# Side-chain changes in a minibinder against a Caenorhabditis nigoni F-box associated domain-containing protein

The binder covers a surface near the N-terminus of the target sequence, where a helix, a short loop and the edge of a β-strand frame a hydrophobic patch. The target is an F-box associated domain-containing protein from Caenorhabditis nigoni, and the binder has 84 residues. All structures and binding outcomes here come from calculation, not experiment.

Target sequence: MKSEEIEIFLKMIKSASYTLAVNVDDKNYKFQRALGCKILNLHYRADWLEIDNILAREKNLFDISLYMLSDSQANGMLKQWINGNRSNVMFMKLYAEDTFSDAETFKDIVSKAWEPSEKDEGPEGSGETEKLACIRRKCDGQMAKVKIISNRLSFYFFG

Starting binder: QITTKTSKAKIKDDDDDDTLYLEIENTVDGDDTKIILKIYDENGNFLYEFKFFVKSPKAKISVSSSNDDDDGDNSVTLRLDDDQ

Initially, binder strand 6 pairs with the target strand through backbone hydrogen bonds, while binder L37, I39, L47, Y48 and F50 cover the helix. Each variant is built on and compared with the template, the best design so far. All changes are to binder residues.

## The target loop and its flanking surfaces

Variant 1 combines D13N, D14V, D15G and Y48Q. D13, on strand 1, only grazes target K14, loop residues D14 and D15 have no stable contact, and Y48 lies against target I8 and M12. Predicted affinity increases, and this variant becomes the template. N13 hydrogen-bonds to the backbone of target M12 and K14, while V14 forms a backbone hydrogen bond with K14 and rests against K14 to A16. Q48 keeps the tyrosine's partners, and binder D16 gains a salt bridge to target K14. Better anchoring of the target loop probably contributes, although no change is tested alone.

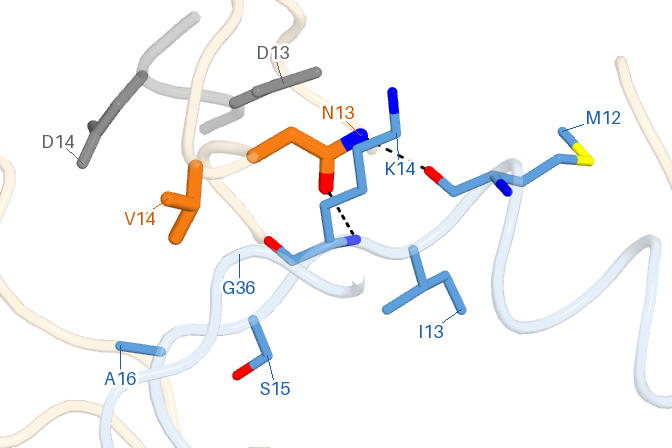
D14V and D13N near target M12 to A16, with the old binder laid onto the new pose; old side chains are gray, new ones orange and target residues blue. Each close-up shows one of several predicted models, with close polar atoms joined by dashes; some don't hold up in repeat predictions, and the text doesn't count them.

Variant 2 carries N13D, V14E, D32T and R79P. N13 and V14 hold the target loop, D32 has no lasting contact, and R79 meets target A21 and hydrogen-bonds to H43. The calculation strongly disfavors the set and yields no reliable complex. Proline lacks a backbone NH and may distort strand 6, while aspartate cannot donate the side-chain hydrogen bonds of N13.

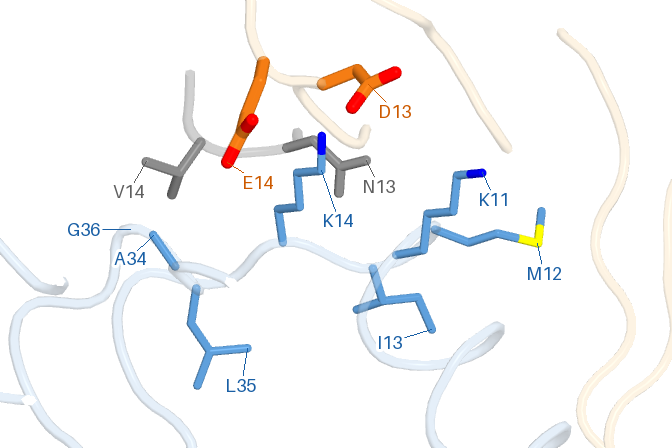
V14E and N13D near target M12, I13 and K14, with the variant laid onto the template's pose.

Variant 3 introduces N13W, V14Q, D16E and R79W, replacing residues that bond to target K14 and the arginine beside target A21 and H43. The combination is predicted to be neutral and is not retained. W13 contacts target I13 and S15, W79 covers target T19, A21 and H43, and Q14 and E16 disengage. Added aromatic packing may offset the lost polar bonds.

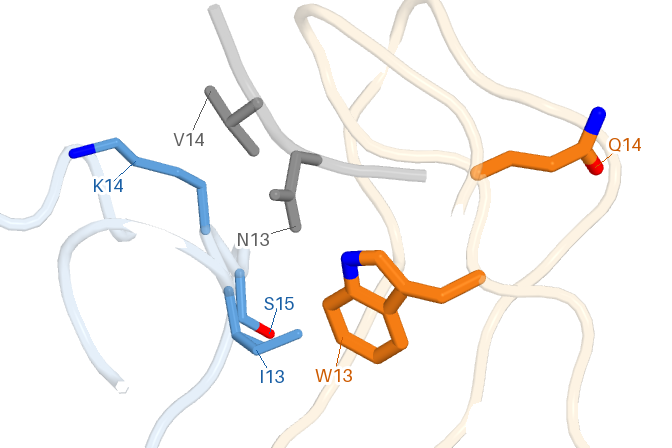
N13W and V14Q beside target I13, K14 and S15, with the old binder laid onto the new pose.

Variant 4 comprises L37W, F50V, D73M and R79K. L37 touches target F9, F50 spans target E5, I8 and F9, D73 forms a salt bridge with target K38, and R79 bonds to target H43. A large predicted loss follows. The binder cannot be placed with confidence, so crowding of target F9 by the tryptophan is only one possible cause.

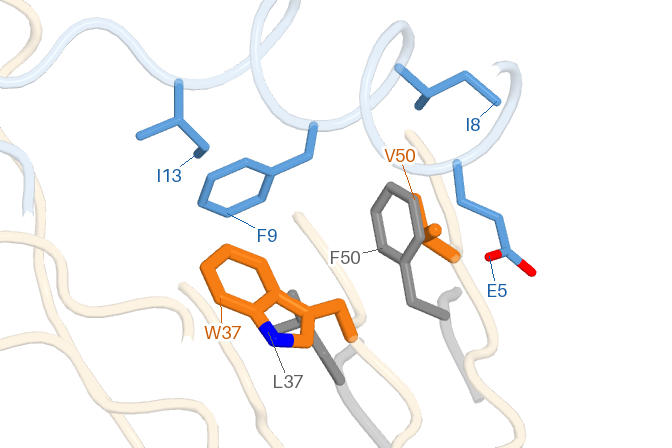
F50V and L37W with target E5, I8, F9 and I13.

## The paired strands and neighboring loops

In variant 5, S75N replaces a serine that skims target S15 and S17, and D81F replaces an aspartate lying against target Y44. Predicted affinity is essentially unchanged, and the template stays. N75 hydrogen-bonds to target S17 and F81 contacts target A21 and Y44, but binder D16 loses its salt bridge. These peripheral differences may be small or may cancel.

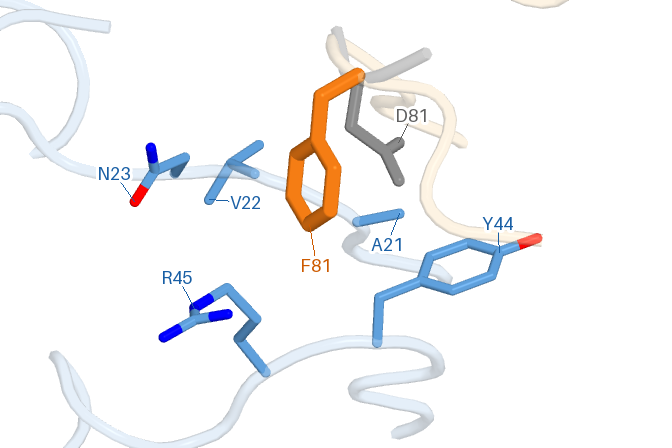
D81F among target A21, V22, N23 and Y44.

Variant 6 joins N13H, Q48S, F52M and L78I. N13 bonds to the target loop, Q48 touches target I8 and M12, and F52 touches target M1 and E5. L78, on strand 6, sits among target M1, F9, L20 and V22. The set is computed to be highly unfavorable, with no dependable binding geometry. A β-branched isoleucine may fit the patch poorly, but the other changes could equally be responsible.

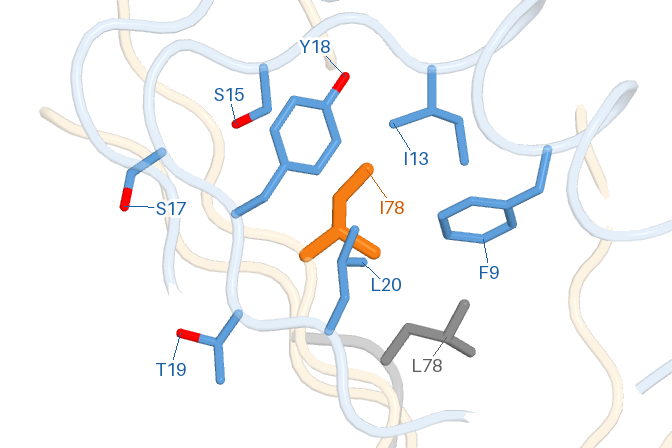
L78I near target F9, T19 and L20, with the variant laid onto the template's pose.

Variant 7 pairs D73N with L78E. D73 contacts target A16 and K38, while L78 fills the hydrophobic patch and pairs its backbone with target T19 and A21. Predicted affinity decreases sharply. The binder adopts a different pose in which neither new residue holds a contact. The cost of burying a carboxylate among nonpolar side chains is the likely reason.

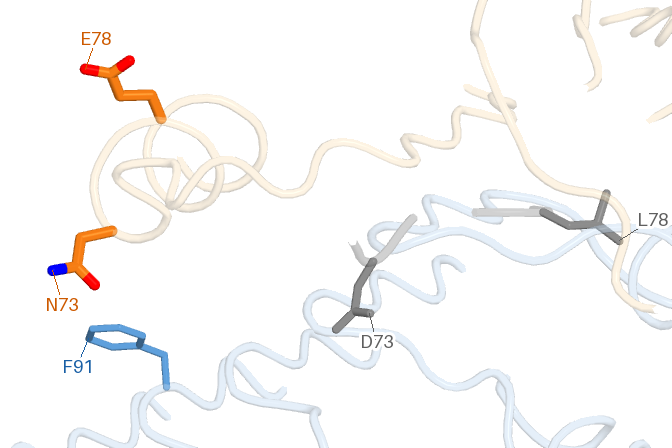
L78E and D73N with target F91, the old binder being laid onto the new pose.

Variant 8 contains N74F, S75Q, L78F and R79I. The N74 backbone bonds to target S15 and S17, which S75 only brushes; L78 occupies the patch, and R79 reaches target A21 and H43. The calculation disfavors this variant. F78 keeps the leucine's contacts and adds target I6, and F74 spreads over target I13 to S15. However, position 74 loses its backbone bond to S17 and position 79 its bond to H43. The extra bulk may compromise the fit between the strands.

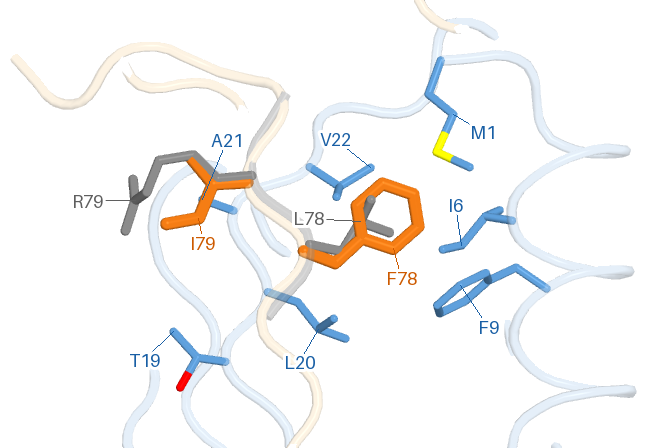
L78F and R79I with target M1, I6, F9 and T19 to V22.

Variant 9 makes the changes L22R, F50Y, F52Y and L80M. L22 lies at the margin of target I13, the phenylalanines together cover target M1, E5, I8 and F9, and L80 touches target M1 and V22. The set is predicted to be strongly deleterious, and no trustworthy pose emerges. Adding a charge and hydroxyl groups around a largely nonpolar interface may carry a desolvation penalty.

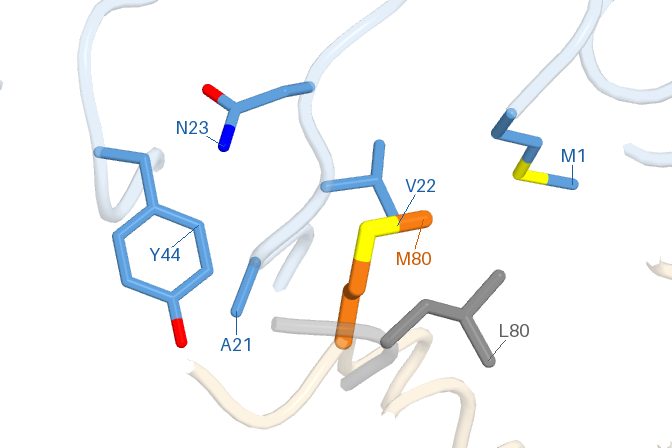
L80M beside target M1, A21, V22 and N23.

Variant 10 combines D73N, at the salt bridge to target K38, with N74S, where the backbone bonds to target S15 and S17. There is no appreciable predicted gain or loss, so the template stands. The salt bridge disappears, while S74 keeps the backbone bonds and adds hydrogen bonds to target S15 and A16. Tolerance of D73N here points to L78E as the main liability in variant 7.

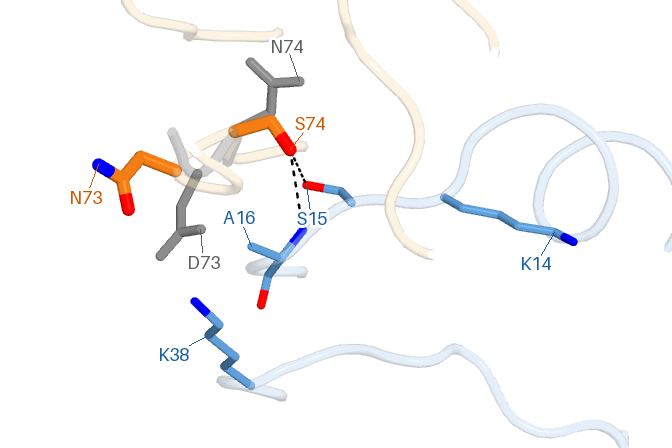
N74S and D73N with target K14, S15, A16 and K38.

## The helix face, hydrophobic patch and rim

Variant 11 carries F50P and R79L. F50, in the loop before strand 4, covers target E5, I8 and F9, and R79 contacts target A21 and H43. The pair is favored by the calculation, and the variant becomes the template. P50 still meets E5 and I8, the binder K51 backbone now bonds to target E5, and binder F52 reaches target F9. L79 has little contact, and binder D16 loses its salt bridge. Proline may shape the loop so that its neighbors sit better on the helix, though its effect cannot be separated from that of R79L.

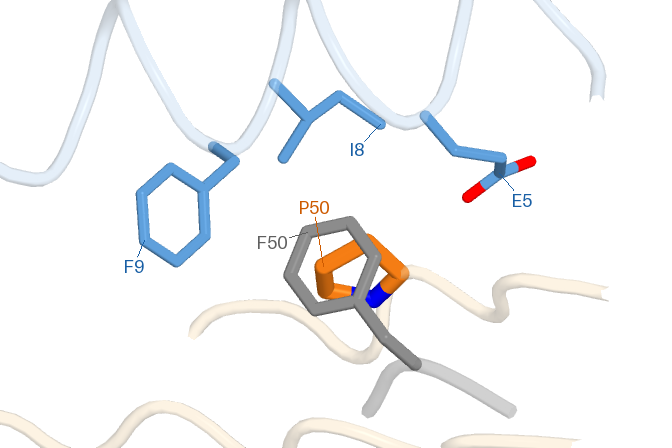
F50P against target E5, I8 and F9.

Variant 12 introduces L37A, K51L, F52D and L78F. L37, F52 and L78 converge on target F9, and the K51 backbone bonds to target E5. Predicted affinity falls steeply, leaving no well-defined complex. Plausibly, alanine and aspartate strip nonpolar cover from F9, with the aspartate also repelling E5.

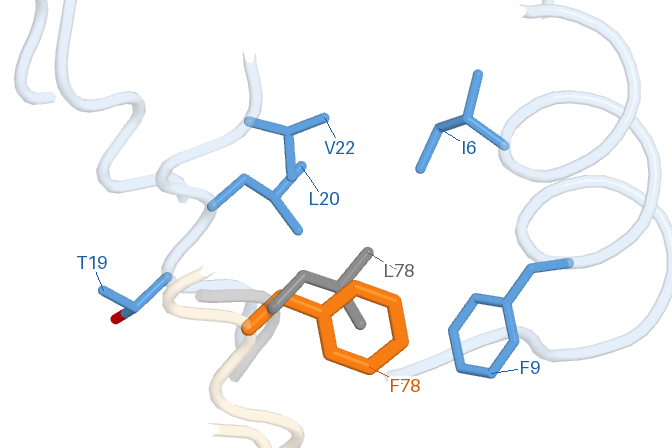
L78F among target I6, F9, L20 and V22.

In variant 13, T19I alters a binder strand 2 residue with no persistent target contact, and K51I alters the lysine bonded to target E5. The result is computed to be neutral, and neither change is kept. I51 preserves the hydrogen bond, as expected for an interaction made by the main chain.

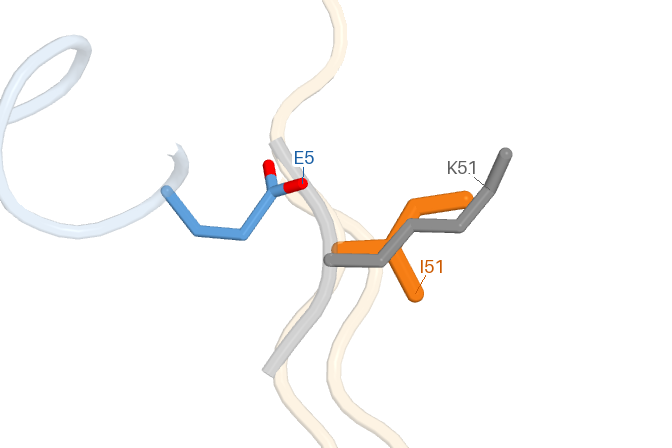
K51I beside target E5.

Variant 14 comprises K12R, L22V, T77L and L78A. K12 grazes target K14, L22 touches target I13, T77 touches target T19, and L78 contacts target F9, L20 and V22. The outcome is a predicted loss. R12 and L77 behave much like their predecessors, V22 recedes from I13, and A78 retains only its backbone bonds. Strand pairing apparently cannot make up for missing hydrophobic packing.

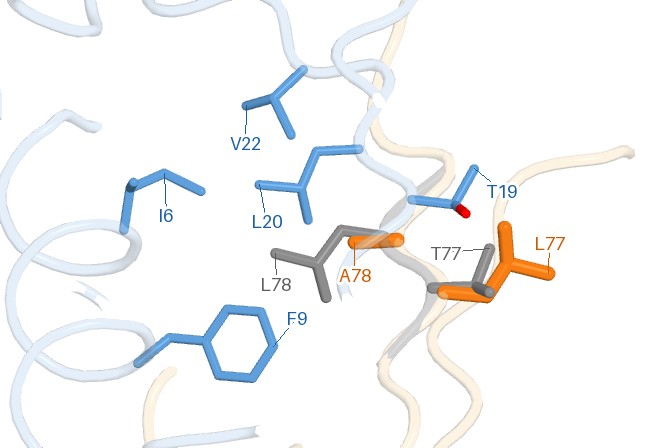
L78A and T77L with target F9, T19, L20 and V22.

Variant 15 pairs I11F with I61L. I11 has only marginal contact with target I13 to S15, and I61, on strand 5, touches target F9. The pair is computed to be unfavorable. F11 engages the target loop and L61 still meets F9, but binder L78 loses target L20 and binder D81 loses its backbone bond to target A21. Repacking may shift strand 6 out of its preferred position.

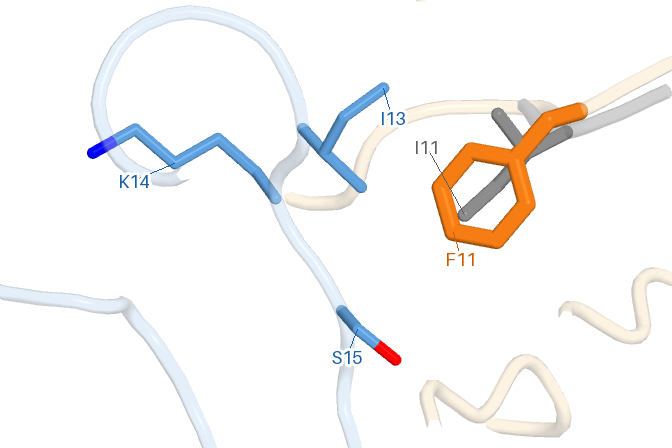
I11F beside target I13, K14 and S15.

Variant 16 contains F52I, D71W, D82E and Q84E. Of the original residues, only F52 consistently touches the target, at M1, E5 and F9. The set is strongly disfavored by the calculation, and the binder's placement is uncertain. Loss of the aromatic ring is a reasonable explanation, although the loop changes cannot be excluded.

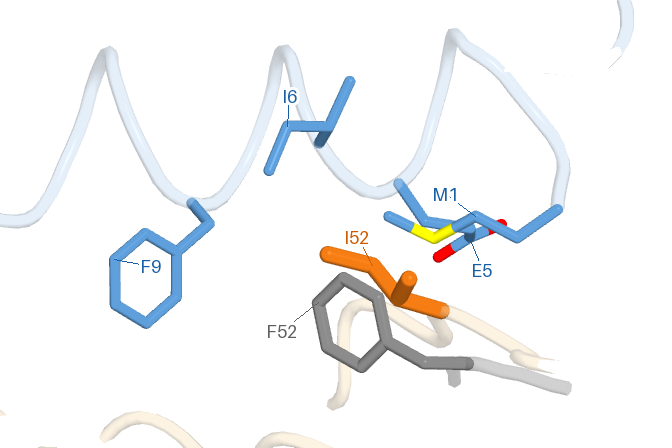
F52I near target M1, E5, I6 and F9, with the variant laid onto the template's pose.

Variant 17 combines I11F, P50L, F53V and D82P. I11 skims the target loop, P50 rests on target E5 and I8, F53 brushes target M1, and D82 has no stable partner. Predicted affinity is about the same, and the template is kept. F11 again engages the loop, and L50 takes over contact with target F9 from binder F52, while the K51 bond to target E5 disappears. These exchanges may balance, and they suggest that I11F is tolerable in some settings.

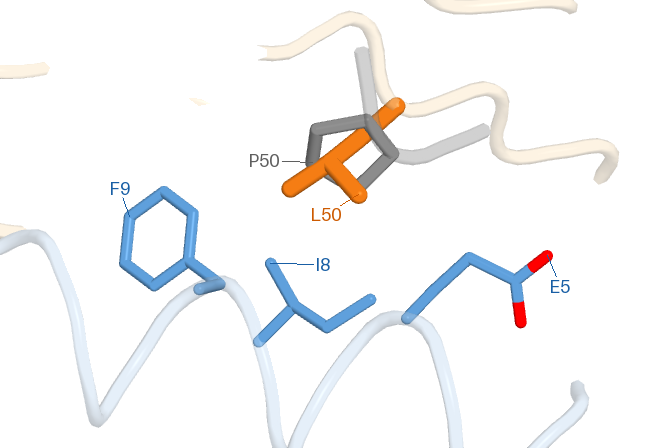
P50L against target E5, I8 and F9.

Variant 18 carries N13P, F53L, D81G and D82Y. N13 bonds to the backbone of target M12 and K14, F53 grazes target M1, D81 pairs with target A21, and D82 is unengaged. The predicted loss is large. P13 makes neither of the asparagine's hydrogen bonds, although G81 keeps its backbone bond and Y82 reaches target N23. Release of the target loop is a likely cause, perhaps compounded by the flexibility of glycine.

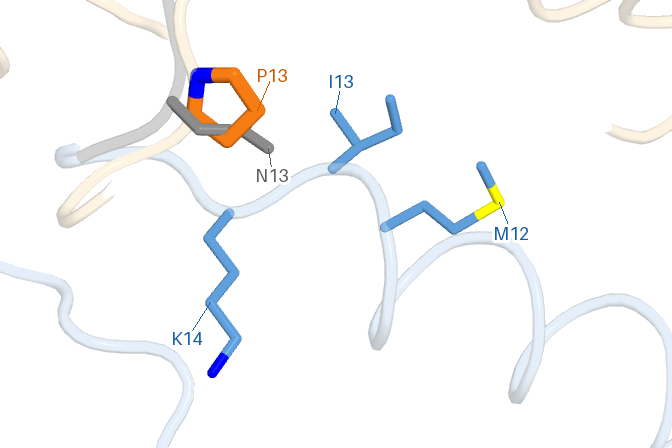
N13P beside target M12, I13 and K14.

## The complete interface

The best design is variant 11, which carries D13N, D14V, D15G, Y48Q, F50P and R79L. The calculation strongly favors it over the starting binder and models its interface with confidence.

Final binder: QITTKTSKAKIKNVGDDDTLYLEIENTVDGDDTKIILKIYDENGNFLQEPKFFVKSPKAKISVSSSNDDDDGDNSVTLLLDDDQ

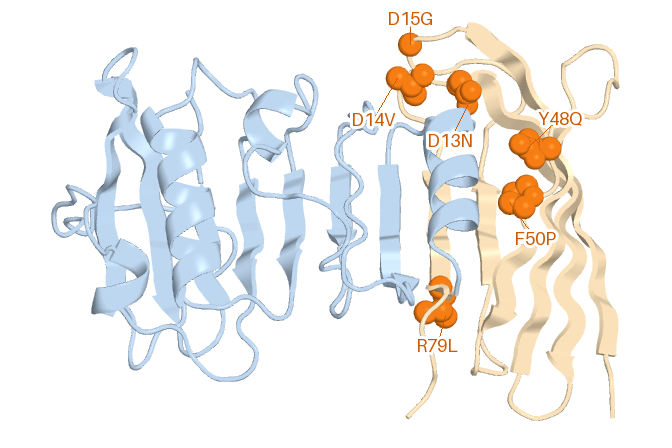
The final complex, with the target pale blue, the binder pale orange and side chains that differ from the start as orange spheres.

The predictions favor a binder whose segment from N74 to D81 pairs with the target backbone from S17 to N23, with nonpolar side chains at positions 76, 78 and 80. Leucine appears to suit position 78: every variant with a smaller, β-branched, aromatic or charged replacement is disfavored, though always alongside other changes. On the helix, the favored design surrounds target F9 with binder L37, I61 and an aromatic F52, and covers target M12 with binder I39, L47 and Q48. Proline or leucine can serve at position 50. At the target loop, the predictions favor a hydrogen-bond donor such as asparagine at binder position 13, together with valine at 14.

Peripheral salt bridges appear dispensable, and extra contacts at the rim do not by themselves bring a predicted gain. The calculations argue against charge or lost side-chain volume in the hydrophobic patch and, more tentatively, against proline at binder strand positions 13 and 79.